Interviewer: A lone tryptophan stands out on a helix of our target, the DNA-binding protein YbaB from Pseudonocardiaceae. The target sequence is: MNGDVLDPDAARERLAAWRERAEQVAANTQAMSERINEVKVSASDPQGLAEVTVDSTGSLVDLRLTDEIKRKAPAVVARAVMTALGLARNQAADRSQEIVTDTLGADSAAGREIAQRLGDRLRSGPAAEEPATPARRPPDDDEDYDVTSDFRS

The starting design is a 94-residue minibinder: SEEEEEEEVESEIDALKEKFKSAVKKAMKKRKMSDKKKKLANLIAKVILDEEEEEEEIEVDDPEELLEDYVEASKFLKEQFEEVMEEYEEYISS

Modelled complex:
Amino acid sequence: MNGDVLDPDAARERLAAWRERAEQVAANTQAMSERINEVKVSASDPQGLAEVTVDSTGSLVDLRLTDEIKRKAPAVVARAVMTALGLARNQAADRSQEIVTDTLGADSAAGREIAQRLGDRLRSGPAAEEPATPARRPPDDDEDYDVTSDFRS
Amino acid sequence: SEEEEEEEVESEIDALKEKFKSAVKKAMKKRKMSDKKKKLANLIAKVILDEEEEEEEIEVDDPEELLEDYVEASKFLKEQFEEVMEEYEEYISS
């Protein structure tokens, strides 16, 4: 019950809080971006044939194969690489989403949007191809298909 | 009176919010910011001003671009708020 509620110090405190929050948001966002850009994760297929490392964009930045591949058909090795890639991308997505949520909070609408888009991109990379090209048919005259055309017919 | 003084402080705070929002709007136009960056800046501005968040659809193909734009928008708002704060401090000192 203060008759002199108009207090310059109260207004100044509100402004100081806004300035501090703006500084925190900018600093935290910059740090979040740097932490995300530094994400690198590795994963191996269950048979131990391949170990894949991806960066924050889901790009393959390292691939290691074990001597076990010498006992496997090439198609098995190829599948192992794709499996390891998918596992690595899932882990990169989880890590990146965790960084966003820790920085922006679960209640942030922008944070949820960023985290969702990061997860969608990383989990749906090359390993998440639709069967839009599964039907490379043997050549014959009636059906003109190349590797990619079967996705339309 | 107590109610008049509370209303005057709140009115001054509201005026400062409007000055900040106006400065941001002018700066966004001067920089010819994209619609995406404007939406991000507006969302961040509400966080800084402790206002209710709005539901916004942000059209983005590339999450890396979205993250970079968010960082840029946050730094832009920091700069605009500092400018408004300096103007206010000069005003109350004069």
């Amino acid at each position: 019950m203060n008759g002199d509620v108009l207090d310059p110090d109260a207004a100044r405190e509100r402004l100081a809080a806004w300035r501090e929050r703006a500084e925190q948001v900018a600093a935290n966002t910059q740090a979040m971006s740097e932490r995300i850009n530094e994400v690198k994760v590795s994963a191996s297929d269950p048979q131990g044939l391949a170990e894949v490392t991806v960066d924050s964009t889901g790009s393959l930045v390292d691939l290691r194969l074990t001597d076990e591949i010498k006992r496997k058909a090439p198609a098995v090795v190829a599948r192992a690489v794709m499996t390891a890639l998918g596992l690595a991308r899932n882990q990169a997505a989880d890590r990146s989403q965790e960084i966003v949520t820790d920085t922006l909070g679960a209640d942030s609408a922008a944070g949820r949007e960023i985290a969702q888009r990061l997860g969608d991109r990383l989990r749906s990379g090359p390993a998440a191809e639709e069967p839009a090209t599964p039907a490379r048919r043997p050549p014959d005259d009636d059906e003109d298909y190349d590797v990619t055309s079967d996705f339309r017919s | 009176s107590e109610e008049e003084e509370e209303e005057e402080v709140e009115s001054e705070i509201d005026a400062l919010k409007e000055k900040f929002k106006s400065a941001v709007k002018k700066a966004m136009k001067k920089r010819k910011m994209s619609d995406k960056k404007k939406k991000l800046a507006n969302l961040i501005a509400k966080v800084i001003l402790d206002e209710e968040e709005e539901e916004e659809e942000i059209e983005v193909d590339d999450p890396e671009e979205l993250l970079e734009d968010y960082v840029e928008a946050s730094k832009f708002l920091k700069e605009q708020f500092e400018e408004v704060m300096e103007e206010y401090e000069e005003y109350i000192s004069s």

How does it meet that tryptophan?

Designer: Binder residues I13, K17, I48, L49 and F81 gather around it, at target position W18. The binder's third helix also runs along the target, setting Y70 against target T29, L104, A110 and I114. All structures and binding changes here are computed, not measured.

Interviewer: Each step mutates the baseline, our best design so far. What does V71Q do?

Designer: Binder V71, in the third helix, rests on target T29. With glutamine, the design ranks worse. Q71 keeps that contact and hydrogen-bonds to target Q30, but binder K75 loses its own bond to Q30, and binder L67 leaves target S33. The longer polar side chain may compete with an existing interaction.

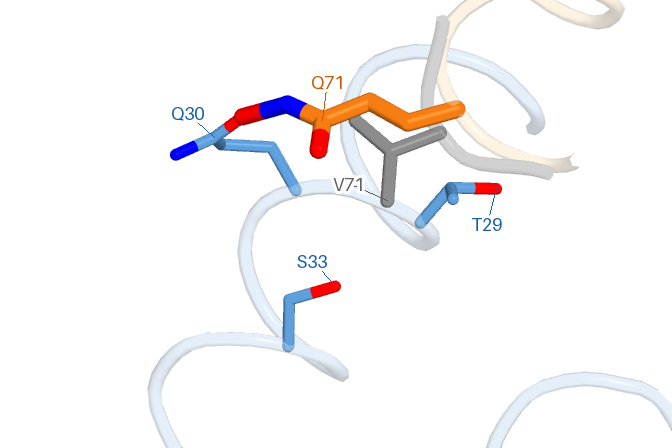
V71Q with target T29, Q30 and S33; close-ups show the old side chain in gray, the new in orange and target residues in blue. The close-ups each come from a single predicted structure, whose polar contacts are dashed; the text counts only contacts that most of the models share.

Interviewer: And I44V, in the second helix?

Designer: The isoleucine only grazes target V25. Computed binding holds steady. Valine grazes V25 too, so the missing methyl group probably contributes little. The baseline keeps I44.

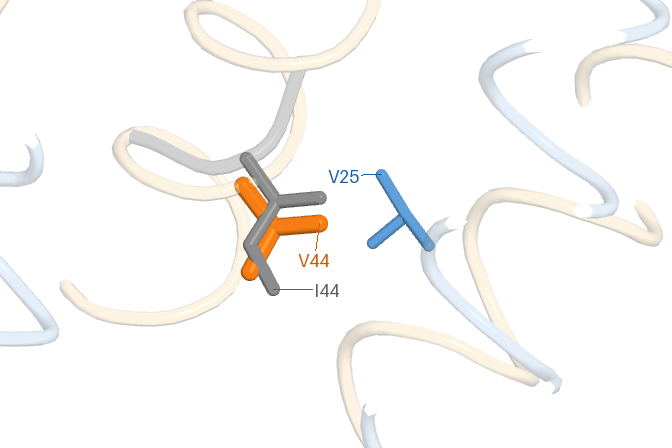
I44V beside target V25.

Interviewer: What about L67Y?

Designer: This third-helix leucine lies against target S33 and I36. The mutant underperforms in silico. Tyrosine retains both and reaches target L118, while the binder's loop gains contacts with target A109 and E113. However, binder D62 loses its salt bridge to target R121, and binder P63 comes away from target R117. The bigger ring may displace its neighbours, and leucine stays.

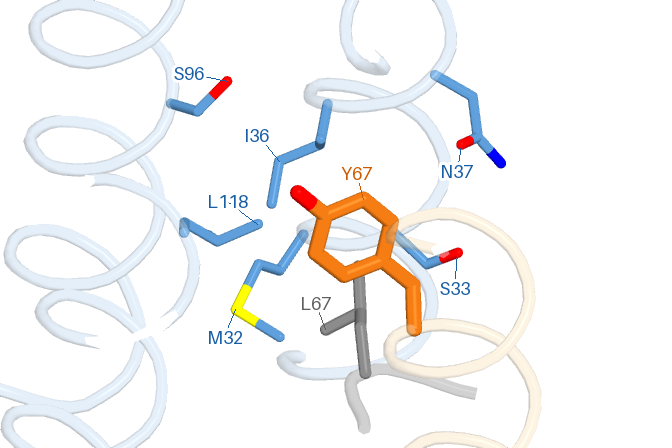
L67Y among target residues including S33, I36 and L118.

Interviewer: How does M85E fare?

Designer: Binder M85, farther along that helix, touches target L15. Computed binding goes up, and this becomes the baseline. E85 lies against target R19 and forms a salt bridge with it. Elsewhere, binder V71 picks up target Q30, and binder D50 loses its bridge to target R21. The likely benefit is a negative side chain placed within reach of a positive arginine.

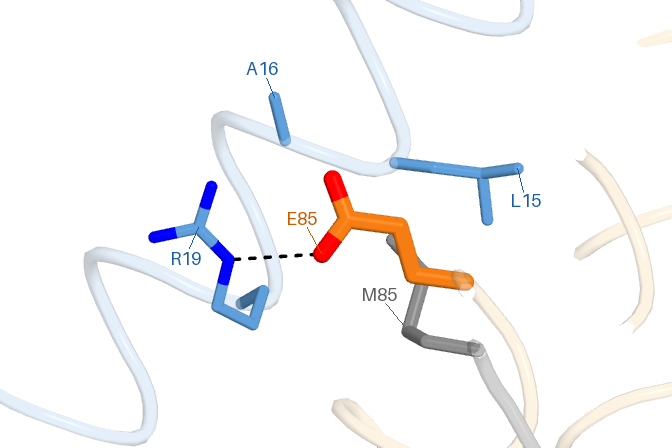
M85E with target L15, A16 and R19.

Interviewer: With E85 in place, what does D62N do?

Designer: In this baseline, the loop aspartate has no lasting hold on the target. The mutant ranks about the same and is set aside. Asparagine merely brushes target R121, suggesting that the charge at binder position 62 is dispensable.

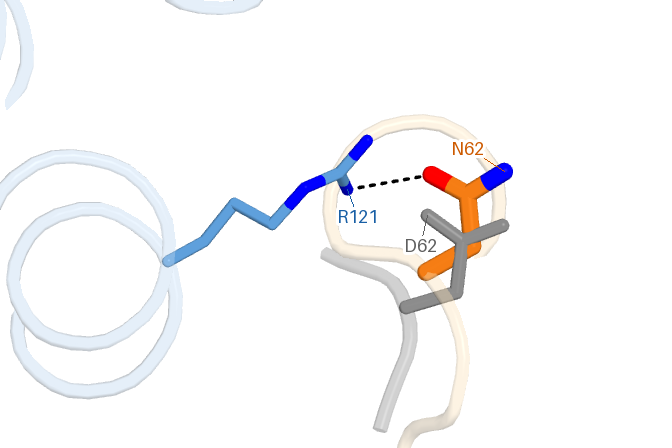
D62N near target R121.

Interviewer: And E53P, in the same loop?

Designer: Binder E53 touches target A109 and hydrogen-bonds to its backbone. Computed binding is essentially unchanged. Proline makes no persistent contact, and the salt bridge from binder E55 to target R112 also disappears. These loop interactions seem to add little, though the baseline retains E53.

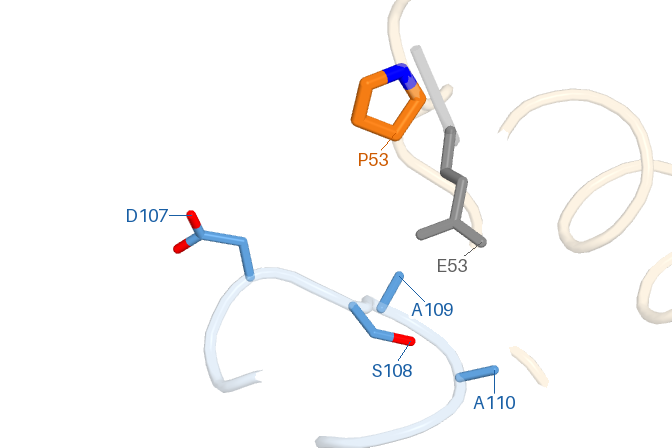
E53P alongside target D107, S108, A109 and A110.

Interviewer: What happens with E8S, in the first helix?

Designer: The glutamate skims target L6. The two designs rank alike, so E8 stays. Serine skims target D4 instead, and binder V60 gains a backbone hydrogen bond to target R117. Position 8 is probably too peripheral for this swap to matter.

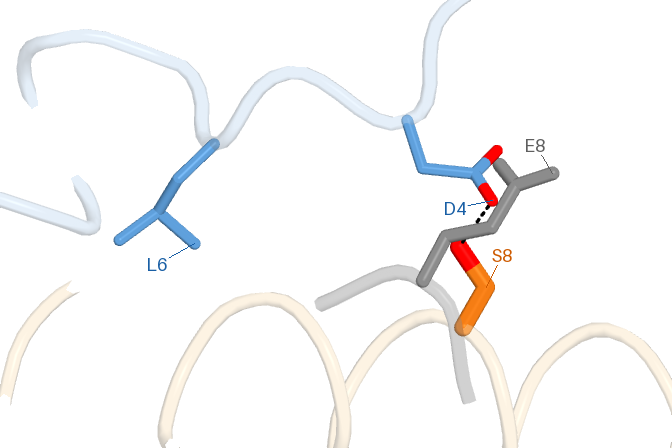
E8S with target D4 and L6.

Interviewer: And S94D, at the binder's C-terminus?

Designer: That serine has no regular partner on the target. The result is a tie in silico, and the baseline stands. Aspartate finds no partner either, which would explain why its charge makes no difference.

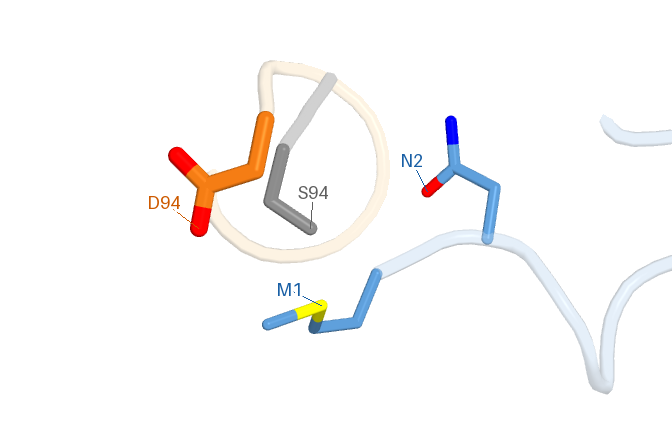
S94D with target M1 and N2.

Interviewer: What does E64Q change?

Designer: Binder E64, early in the third helix, lightly touches target T57 and R121. Computed binding stays level, and the mutation is not kept. Glutamine just reaches target N37. Apparently neither polar side chain engages this surface much.

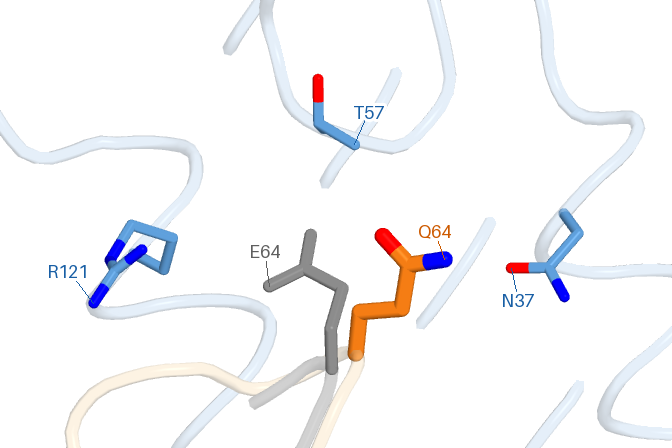
E64Q near target N37, T57 and R121.

Interviewer: How about K78N?

Designer: This third-helix lysine lies across target E23 and A26. Computed binding goes down, so K78 stays. Asparagine contacts target A22 and E23 and hydrogen-bonds to the E23 backbone, but gives up A26. Elsewhere, contacts appear with target A11, L15 and T57, and binder E82 no longer sits close to the like-charged E23. Those apparent gains may not replace lysine's reach and its positive charge beside an acidic residue.

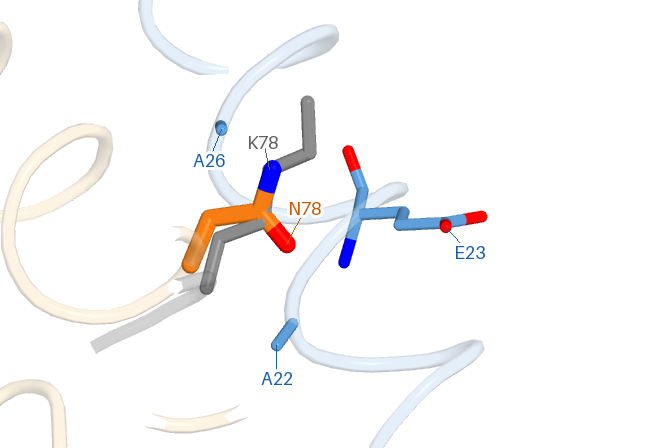
K78N with target A22, E23 and A26.

Interviewer: Back in the second helix, what of V47L?

Designer: In this baseline, the valine makes only glancing contact with target R21. The mutant ranks level with it and is left behind. Leucine brushes target R21 and V25, while binder I92 gains contact with target P8. The added bulk seemingly finds no snug fit.

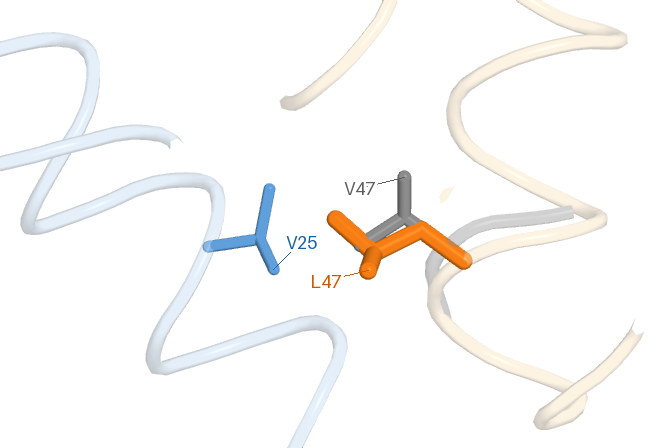
V47L beside target V25.

Interviewer: And E64F?

Designer: We start again from the glutamate that grazes target T57 and R121. The mutant outperforms the baseline in silico and replaces it. Phenylalanine settles against target S56, T57 and L118. Since glutamine also removes the charge without any benefit, the gain probably comes from the broad, nonpolar ring covering this patch.

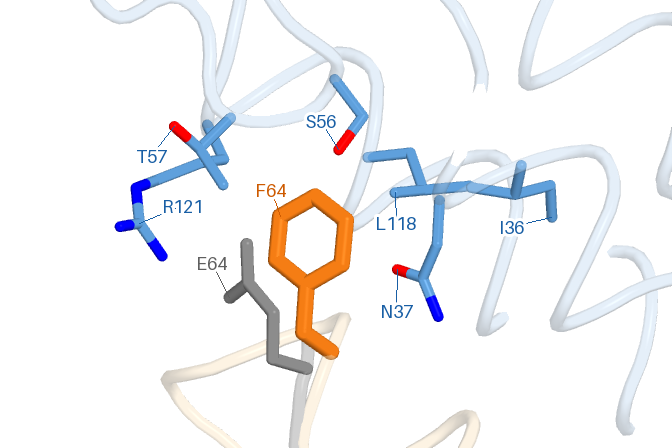
E64F among target residues including S56, T57 and L118.

Interviewer: With F64 and E85 carried forward, what does Y91E do?

Designer: The tyrosine, near the third helix's end, barely reaches target N2 and V5. Computed binding hardly moves, and Y91 is retained. Glutamate has no consistent contact, so the ring's light touch on the target's tail appears expendable.

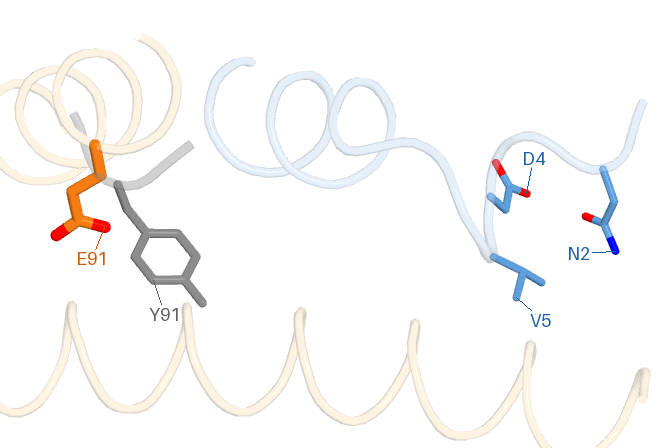
Y91E with target N2, D4 and V5.

Interviewer: What about V60E, in the loop?

Designer: Binder V60 has a backbone hydrogen bond with target R117. This step ranks neither better nor worse, leaving the baseline alone. Glutamate preserves the bond but adds no salt bridge. A backbone interaction plausibly tolerates either side chain.

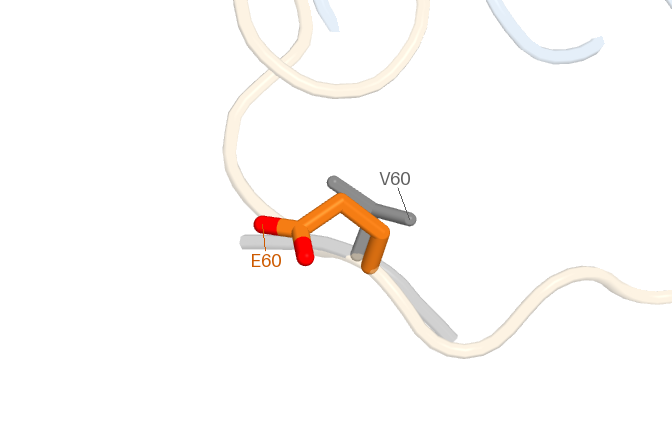
V60E, with no target residue near enough to be drawn.

Interviewer: And the charge reversal E12R?

Designer: This first-helix glutamate skirts target V5, L6 and D7. The designs perform alike in silico, and E12 stays. Arginine forms no stable contact, even with the acidic D7, so its charge presumably goes unused.

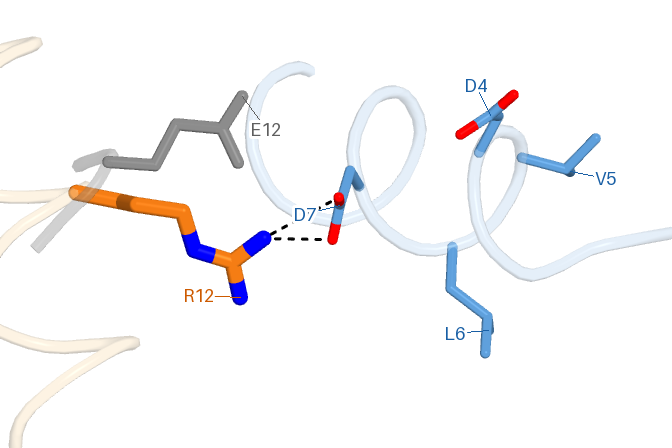
E12R with target D4, V5, L6 and D7.

Interviewer: Which design comes out best overall?

Designer: The one carrying E64F/M85E. It ranks better than the start, and its interface is predicted with confidence. Its sequence is: SEEEEEEEVESEIDALKEKFKSAVKKAMKKRKMSDKKKKLANLIAKVILDEEEEEEEIEVDDPFELLEDYVEASKFLKEQFEEVEEEYEEYISS

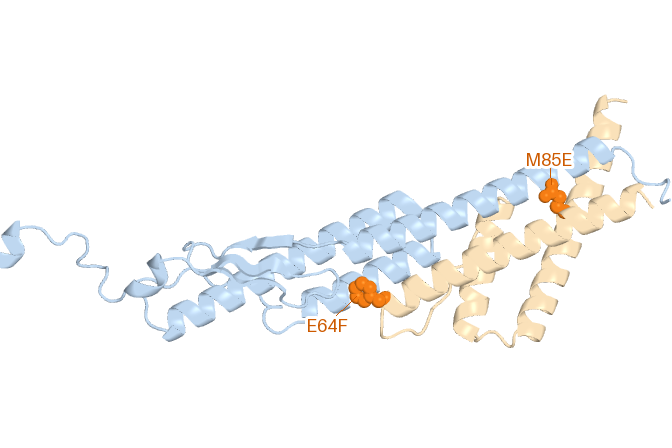
The final complex, with the target in pale blue, the binder in pale orange and the E64F/M85E side chains as orange spheres.

Interviewer: So what does this target want from a binder?

Designer: The predictions favor nonpolar packing with well-placed opposite charges alongside. In the final model, binder I13, K17, I48, L49 and F81 surround target W18, while binder P63, L66 and Y70 cover the region around target I114 and L118. None of those is mutated here, so their importance is inferred from contacts alone.

The direct comparisons favor an aromatic ring at binder position 64, against target S56, T57 and L118, and a glutamate at 85, facing target R19. They also favor keeping the binder's long, positive K78 by target E23, its leucine at 67 against target I36, and its compact V71 on target T29.

The mutations to avoid are L67Y, V71Q and K78N, each of which adds contacts while sacrificing others and lowers computed binding. The swaps tried in the loop and at the fringes make little difference. The predictions favor giving a side chain a partner that suits its chemistry while preserving the fit along the middle of the third helix.